# A nanobody against a dust mite globin-like protein

The target was a globin-like protein from the house dust mite Dermatophagoides farinae, possibly a single domain of it.

Target sequence: MQMMNNTFEEFNEEELQSLRIQWDKIVHYRHECFGLKLFLRLLDLHPEYLCLFGFTWDEFDYHETARLRAHGINVMYMLNMLFDNLNDMDMIDELICKLIRLHLMRGIQKSWFDDICEPFETVLREFSQKLNIEHPEFIRKAFMFVKNRMQLLYDDNMAQVLLDQSSDISETY

Starting nanobody: QVQLQESGGGLVQAGGSLRLSCAASGSDISNDLAGWYRQAPGKQREFVAISFGSLTGYAGSVKGRFTISRDNAKNTVYLQMNSLEPEDTAVYYCNVPDVLDDYWGQGTQVTVSA

Folding the sequences together gives this model.
């Protein structure tokens, strides 16, 4: 019985297997990090995000460059974790909830969900051409599924997550 | 994958100006970090300027005198150096840092005479 909801309905086994194979090409490409390119493209189009991620551009130096590169690696690992768990809705929702909390702590607004789409498509196209990715539409579909799920959970549960965080902090002391 | 070629160095008197160019080939660097570093004899390589899209950053010692810019149509990064001082004498390197690969040019000598 298919007890799992929309994740199983959204992706069949062939799509998941193809996604895993093609995404692994991107993850293991040694000359460029997809997560860094995605983050850099977002920052180029929307530089207001720099300060939300804790960067001070007007005094940028090599140490700030290293922090930016490290964040790109974190973006890559988060995408990999999400794409590896598309067939487990409980796992995906938990990962997404943690990602929402990080966005809230940074003050990132819901406009991010629209702002990230062009950067992702641009970087996906570049990597797909370089690596001869056979079914880039499955990677795009996976990203859009996660983004849309994140957007849904953002609206429905944010006040409660924030209240729980504030209550837990207050009760600890 | 990315090859970087610097040009525009040379000898100039103090107070003069030079414009360095860094032409990239092998990949489009329009959406990459790109920057300039320099190394004087007997010293460590030091940061000069960085560019990322429309955003720029500078070392304190060159702020207000040096300007980094891009021409994405030519896949080229520039460093305009004004009000040069003898302390600016160094080999200048173009750099495109990536997490997995770190691309450098071969360097171009800038010498500022008193």

Residues are numbered sequentially along each chain, without an antibody numbering scheme. Every structure and binding effect described here was predicted by computation, not measured.

The nanobody's CDR2 loop set F52 against target L40, L43, D44 and W57, while framework Y37 and F47 covered the target stretch from F60 to Y62. In CDR1, D32 paired with target K37. CDR3 placed V99 among target C33, L36 and I73, and reached target R30 and H31.

## 1. S27N, F52M, T56S, Y58D

Binder F52 occupied its largely hydrophobic patch, and T56 made a backbone hydrogen bond with target W57. Binder S27 and Y58 only grazed target E32 and F60, respectively. The mutant was less likely to bind than the starting design, by the model, and could not be placed reliably. Flexible methionine may have been a poor substitute for a flat ring.

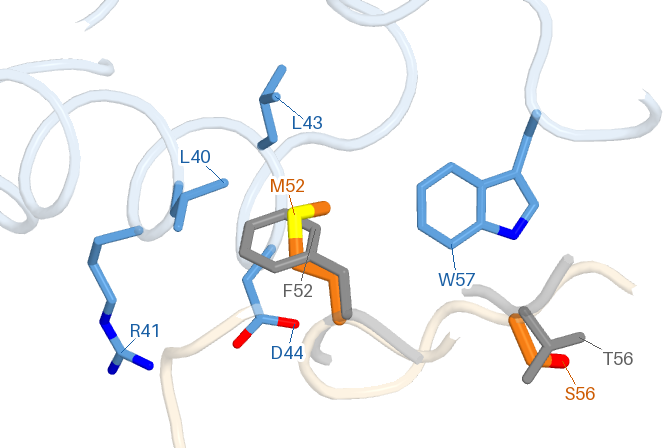
F52M and T56S near target L40, L43, D44 and W57, with old side chains gray, new ones orange and target residues blue. Only one of the repeated predictions is pictured each time, with dashes for its possible hydrogen bonds; the description keeps to bonds found in a majority of the models.

## 2. N31D, D32N, G57S

Binder D32 formed a salt bridge with target K37. Binder N31 brushed target K37, L40 and R41, and G57 brushed target W57. These mutations were computed to be unfavorable, leaving the complex uncertain. Moving the charge or losing glycine's backbone freedom could have been responsible.

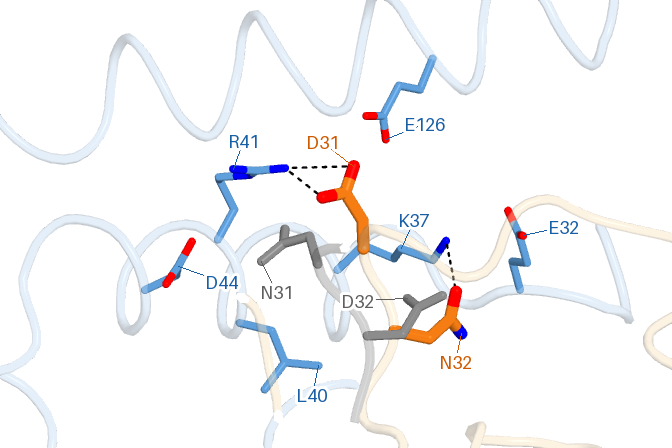
N31D and D32N near target K37, L40 and R41.

## 3. F52A, D98G, D101R, Y103D

Besides F52, this design changed binder D98, whose backbone hydrogen-bonded to target R69, and D101 and Y103, which respectively hydrogen-bonded to and grazed target H31. Binding became less likely, by the model, and no dependable pose emerged. Alanine probably left the hydrophobic patch uncovered, and arginine may have been repelled by target R30.

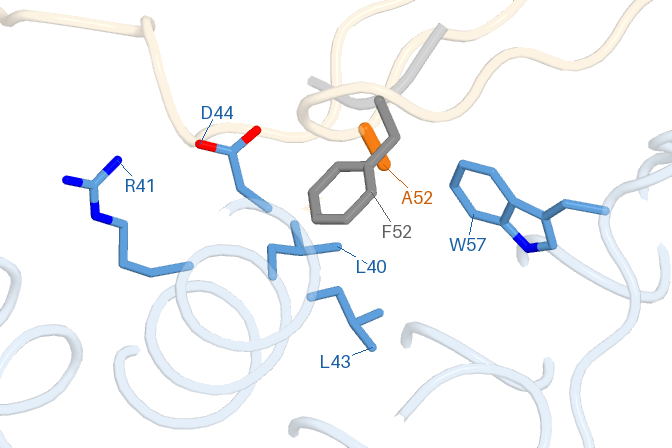
F52A near target L40, L43, D44 and W57.

## 4. N31Q, L55V, L100V

Binder N31 lay lightly against target K37, L40 and R41, L55 met target P47 and W57, and L100 met target R30. The computed effect was roughly neutral, and the starting design was retained.

The longer Q31 hydrogen-bonded to target R41, and V100 kept the R30 contact. The shorter V55 missed target P47, while binder F52 and T56 lost contacts with target W57. Gains and losses plausibly cancelled.

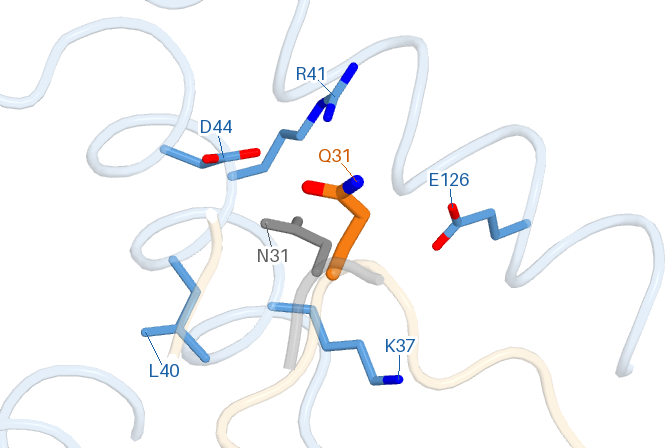
N31Q near target K37, L40 and R41.

## 5. L33H, F52I, D101G

Binder L33 rested against target L40 and L68, sharing L40 with F52, and D101 hydrogen-bonded to target H31. The model rated the mutant less likely to bind and gave it no reliable position. Polar histidine and branched isoleucine may have fitted this leucine-rich surface poorly.

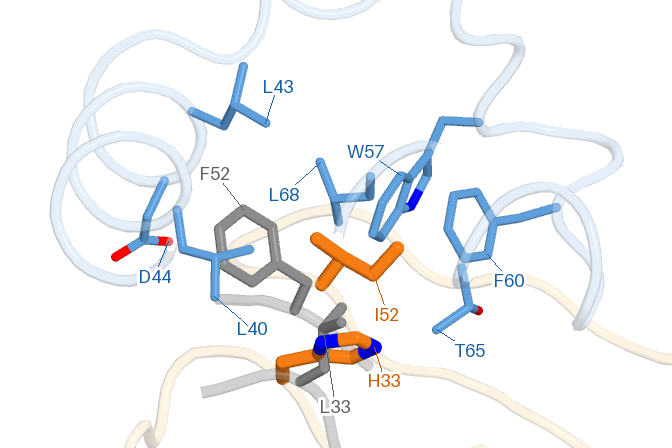
F52I and L33H, laid onto the earlier pose, near target L40, L43 and L68.

## 6. F52S, V99I, L100A

Binder F52 covered target L40 and L43, V99 touched target C33, L36 and I73, and L100 touched target R30. The combination was computed to be unfavorable, with an unresolved pose. Serine and alanine both removed nonpolar surface, a possible cause.

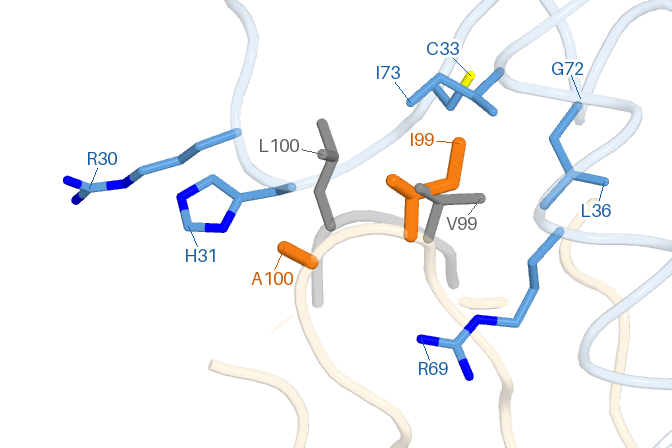
V99I and L100A near target R30, C33, L36 and I73.

## 7. L33V, F52L, G57P

Binder L33 and F52 converged on target L40, and G57 skimmed target W57. By the model, this design was less likely to bind, and its placement was doubtful. Smaller hydrophobic residues may have underfilled the site, or proline may have distorted CDR2.

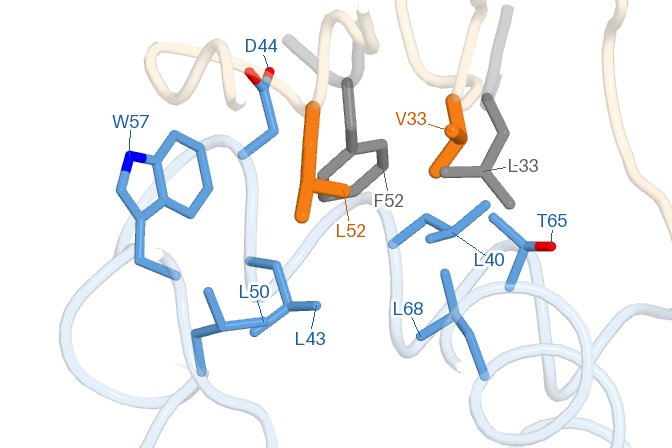
F52L and L33V near target L40, L43 and L68.

## 8. I50M, F52D, D98N, L100F

Binder I50 lay against target F60 and T65, next to F52's patch. In CDR3, D98 and L100 contacted target R69 and R30, respectively. The mutations were computed to be unfavorable and yielded no trustworthy complex. Aspartate at 52 would have put a charge among leucines and near target D44, probably a costly arrangement.

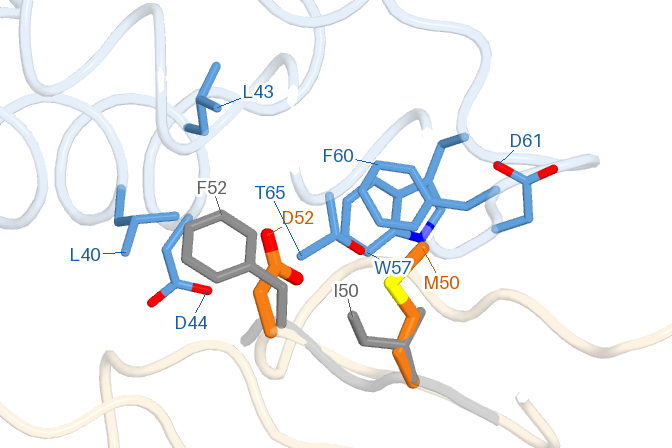
F52D and I50M, laid onto the earlier pose, near target L40, D44, F60 and T65.

## 9. D32S, D98E, L100V

Binder D32 held the salt bridge to target K37, D98 made only its backbone bond to target R69, and L100 met target R30. This design was far more likely to bind, by the model, and became the best design so far.

E98 took over the K37 salt bridge, touched target E32 and hydrogen-bonded to the backbone of target C33, while keeping the R69 bond. Binder S32 hydrogen-bonded to K37, and D101 gained a salt bridge with R30, which V100 still touched. Anchoring CDR3 through this polar network probably helped, although no mutation was tested alone.

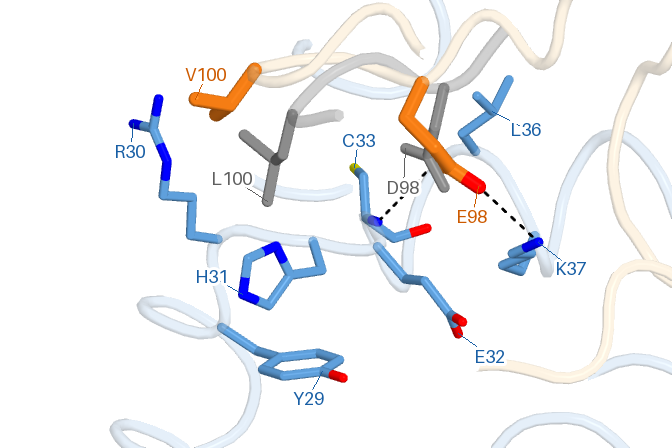
D98E and L100V near target R30, E32, C33 and K37.

## 10. S32F, V99S, D101M

Binder S32 hydrogen-bonded to target K37, V99 contacted target C33, L36, R69 and I73, and D101 engaged target R30 and H31. Against design 9, the set was computed to be strongly unfavorable. No credible pose remained, perhaps because methionine could replace neither polar bond of D101.

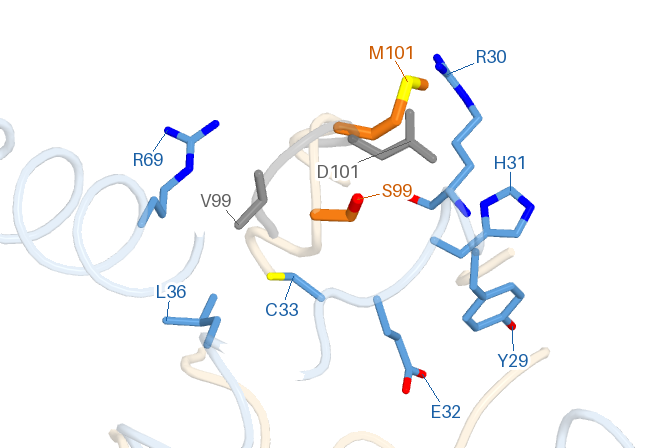
V99S and D101M, laid onto the earlier pose, near target R30, H31, C33 and L36.

## 11. L55F, P97L, E98D

Binder L55 touched target W57, P97 touched target T65, and E98 linked target E32, C33, K37 and R69. The model found binding far less likely and did not settle on a pose. Losing proline's rigidity may have disturbed CDR3, but the contacts could not establish this.

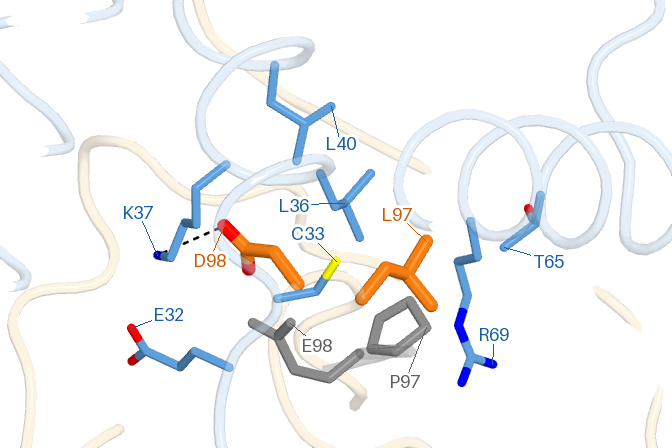
E98D and P97L near target C33, K37, T65 and R69.

## 12. S51F, V100T, Y103R

Binder S51 had no steady target contact, V100 leaned on target R30, and Y103 hydrogen-bonded to target H31. These changes were computed to be highly unfavorable, and the pose became uncertain. A bulky ring at 51 might have reshaped CDR2, or arginine might have been unwelcome near R30 and H31.

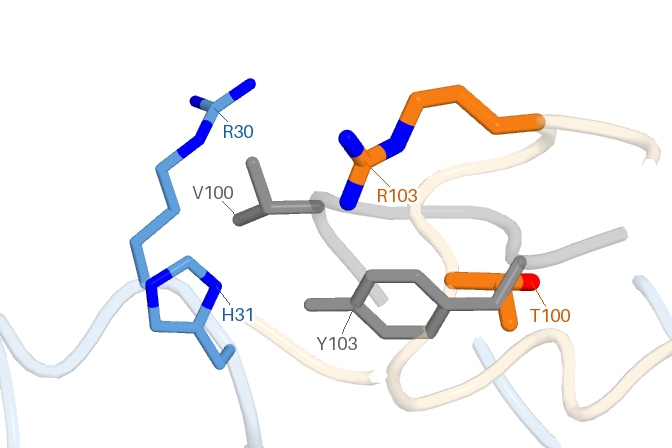
V100T and Y103R, laid onto the earlier pose, near target R30 and H31.

## 13. S54R, L55F, V100Y

Binder S54 hydrogen-bonded to target D44, L55 touched target W57, and V100 touched target R30. The mutant was more likely to bind than design 9, by the model, and replaced it as the best design so far.

R54 formed a salt bridge with D44 and reached target P47. F55 spread across target L43, P47, L50 and W57, while Y100 stayed against R30. CDR1 exchanged several contacts, with S32 losing its bond to target K37. Charge pairing and fuller hydrophobic coverage by CDR2 plausibly explained the gain.

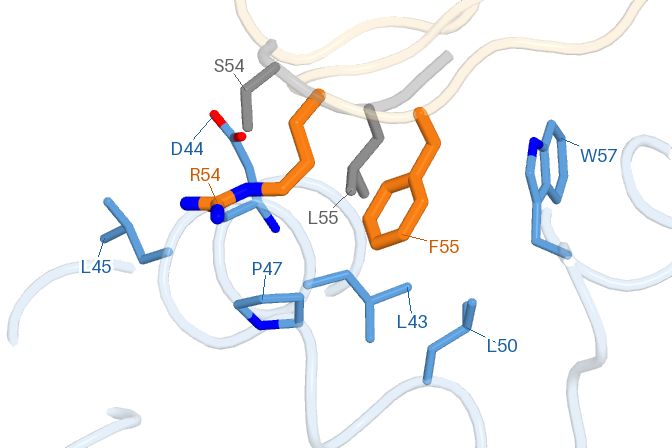
L55F and S54R near target L43, D44, P47, L50 and W57.

## 14. D28W, V99H, Y100L

Binder D28 made a backbone hydrogen bond with target K37, V99 sat among target C33, L36, R69 and I73, and Y100 met target R30. Binding was far less likely than for design 13, by the model, with no reliable placement. Histidine may have been too bulky for the site at 99, though the other mutations could also have contributed.

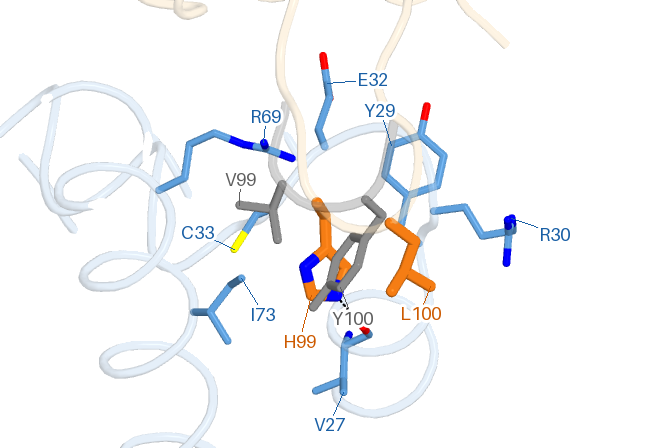
V99H and Y100L near target R30, C33, R69 and I73.

## 15. S32F, G53A, E98D, V99S

Binder S32 now only grazed target K37 and L40, and G53 grazed target D44. Binder E98 contacted target E32, C33 and R69, and V99 lay beside target C33, L36, R69 and I73. The combination was computed to be favorable and became the best design so far.

F32 lay against target E32 and K37, and A53 added a methyl group against target L43 and D44. D98 restored the K37 salt bridge, S99 hydrogen-bonded to the R69 backbone, and binder L33 gained target L36 and L40. The fit apparently tightened across all three loops. S32F, V99S and E98D had appeared in designs 10 and 11, suggesting that those setbacks arose from D101M and P97L, or from the different background.

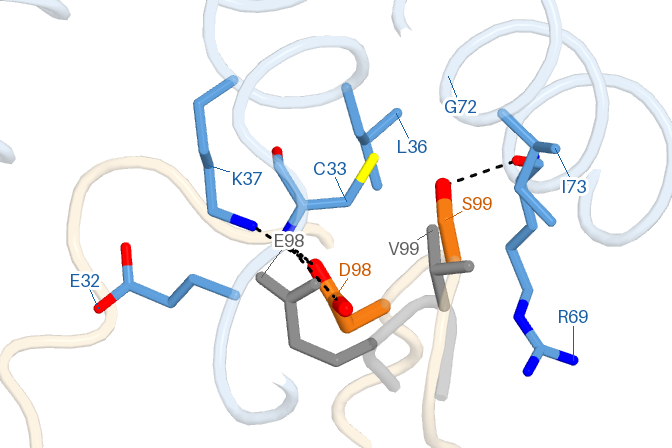
E98D and V99S near target E32, C33, K37, R69 and I73.

## 16. F32D, A53G, S99V, Y100V

Binder F32 contacted target E32 and K37, A53 met target L43 and D44, S99 bonded to the target R69 backbone, and Y100 spanned target R30, E32 and C33. Together, the mutations were computed to be strongly unfavorable, so design 15 stood.

D32 formed a salt bridge with K37, but G53 hardly reached D44, V99 lacked serine's hydrogen bond, and V100 touched only R30. Binder N31 also lost K37. The added charge pair apparently could not offset these losses.

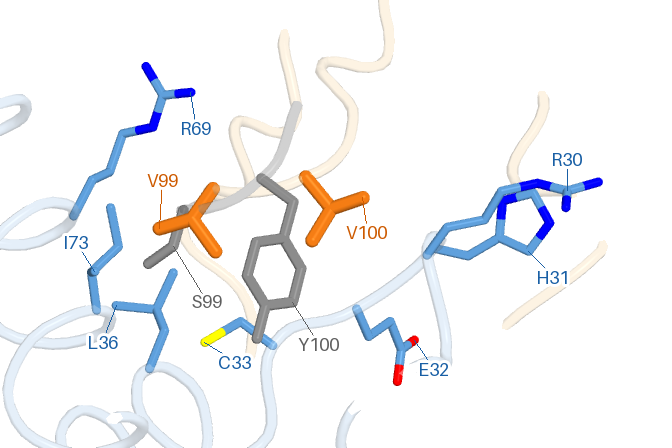
S99V and Y100V near target R30, E32, C33 and R69.

## The final design

Design 15 was the best overall, with a confidently predicted interface, and was far more likely to bind than the start, by the model. Its net mutations were D32F, G53A, S54R, L55F, V99S and L100Y.

Final sequence: QVQLQESGGGLVQAGGSLRLSCAASGSDISNFLAGWYRQAPGKQREFVAISFARFTGYAGSVKGRFTISRDNAKNTVYLQMNSLEPEDTAVYYCNVPDSYDDYWGQGTQVTVSA

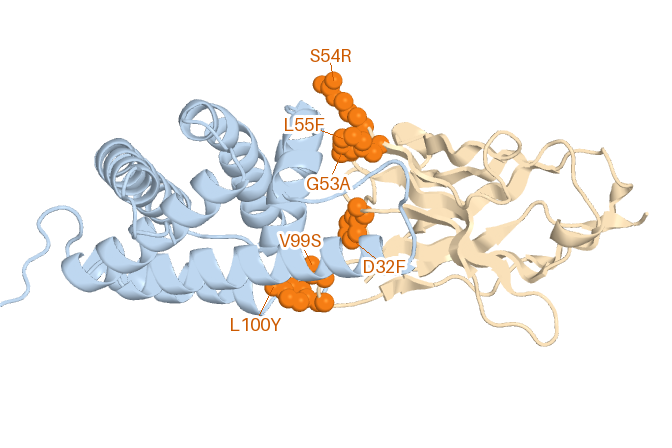
The final complex, with the target pale blue, the binder pale orange and side chains differing from the start shown as orange spheres.

## What this target wants

The predictions favored aromatic rings at binder 52 and 55 over the hydrophobic surface of target L40, L43, P47, L50 and W57, supported by binder L33 and I50. Beside target D44, they favored alanine at 53 and arginine at 54.

Near target C33 and K37, the preferred arrangement was an acidic residue at binder 98, flanked by rings at 32 and 100. Position 99 suited a compact side chain, with serine offering a hydrogen bond to the target R69 backbone.

The predictions argued against replacing binder F52, since every substitution there accompanied the loss of a reliable pose. The same held for L33, P97 and D101, on fewer examples. Because mutations always came in groups, these preferences remained inferences about combinations, best followed with the surrounding residues in mind.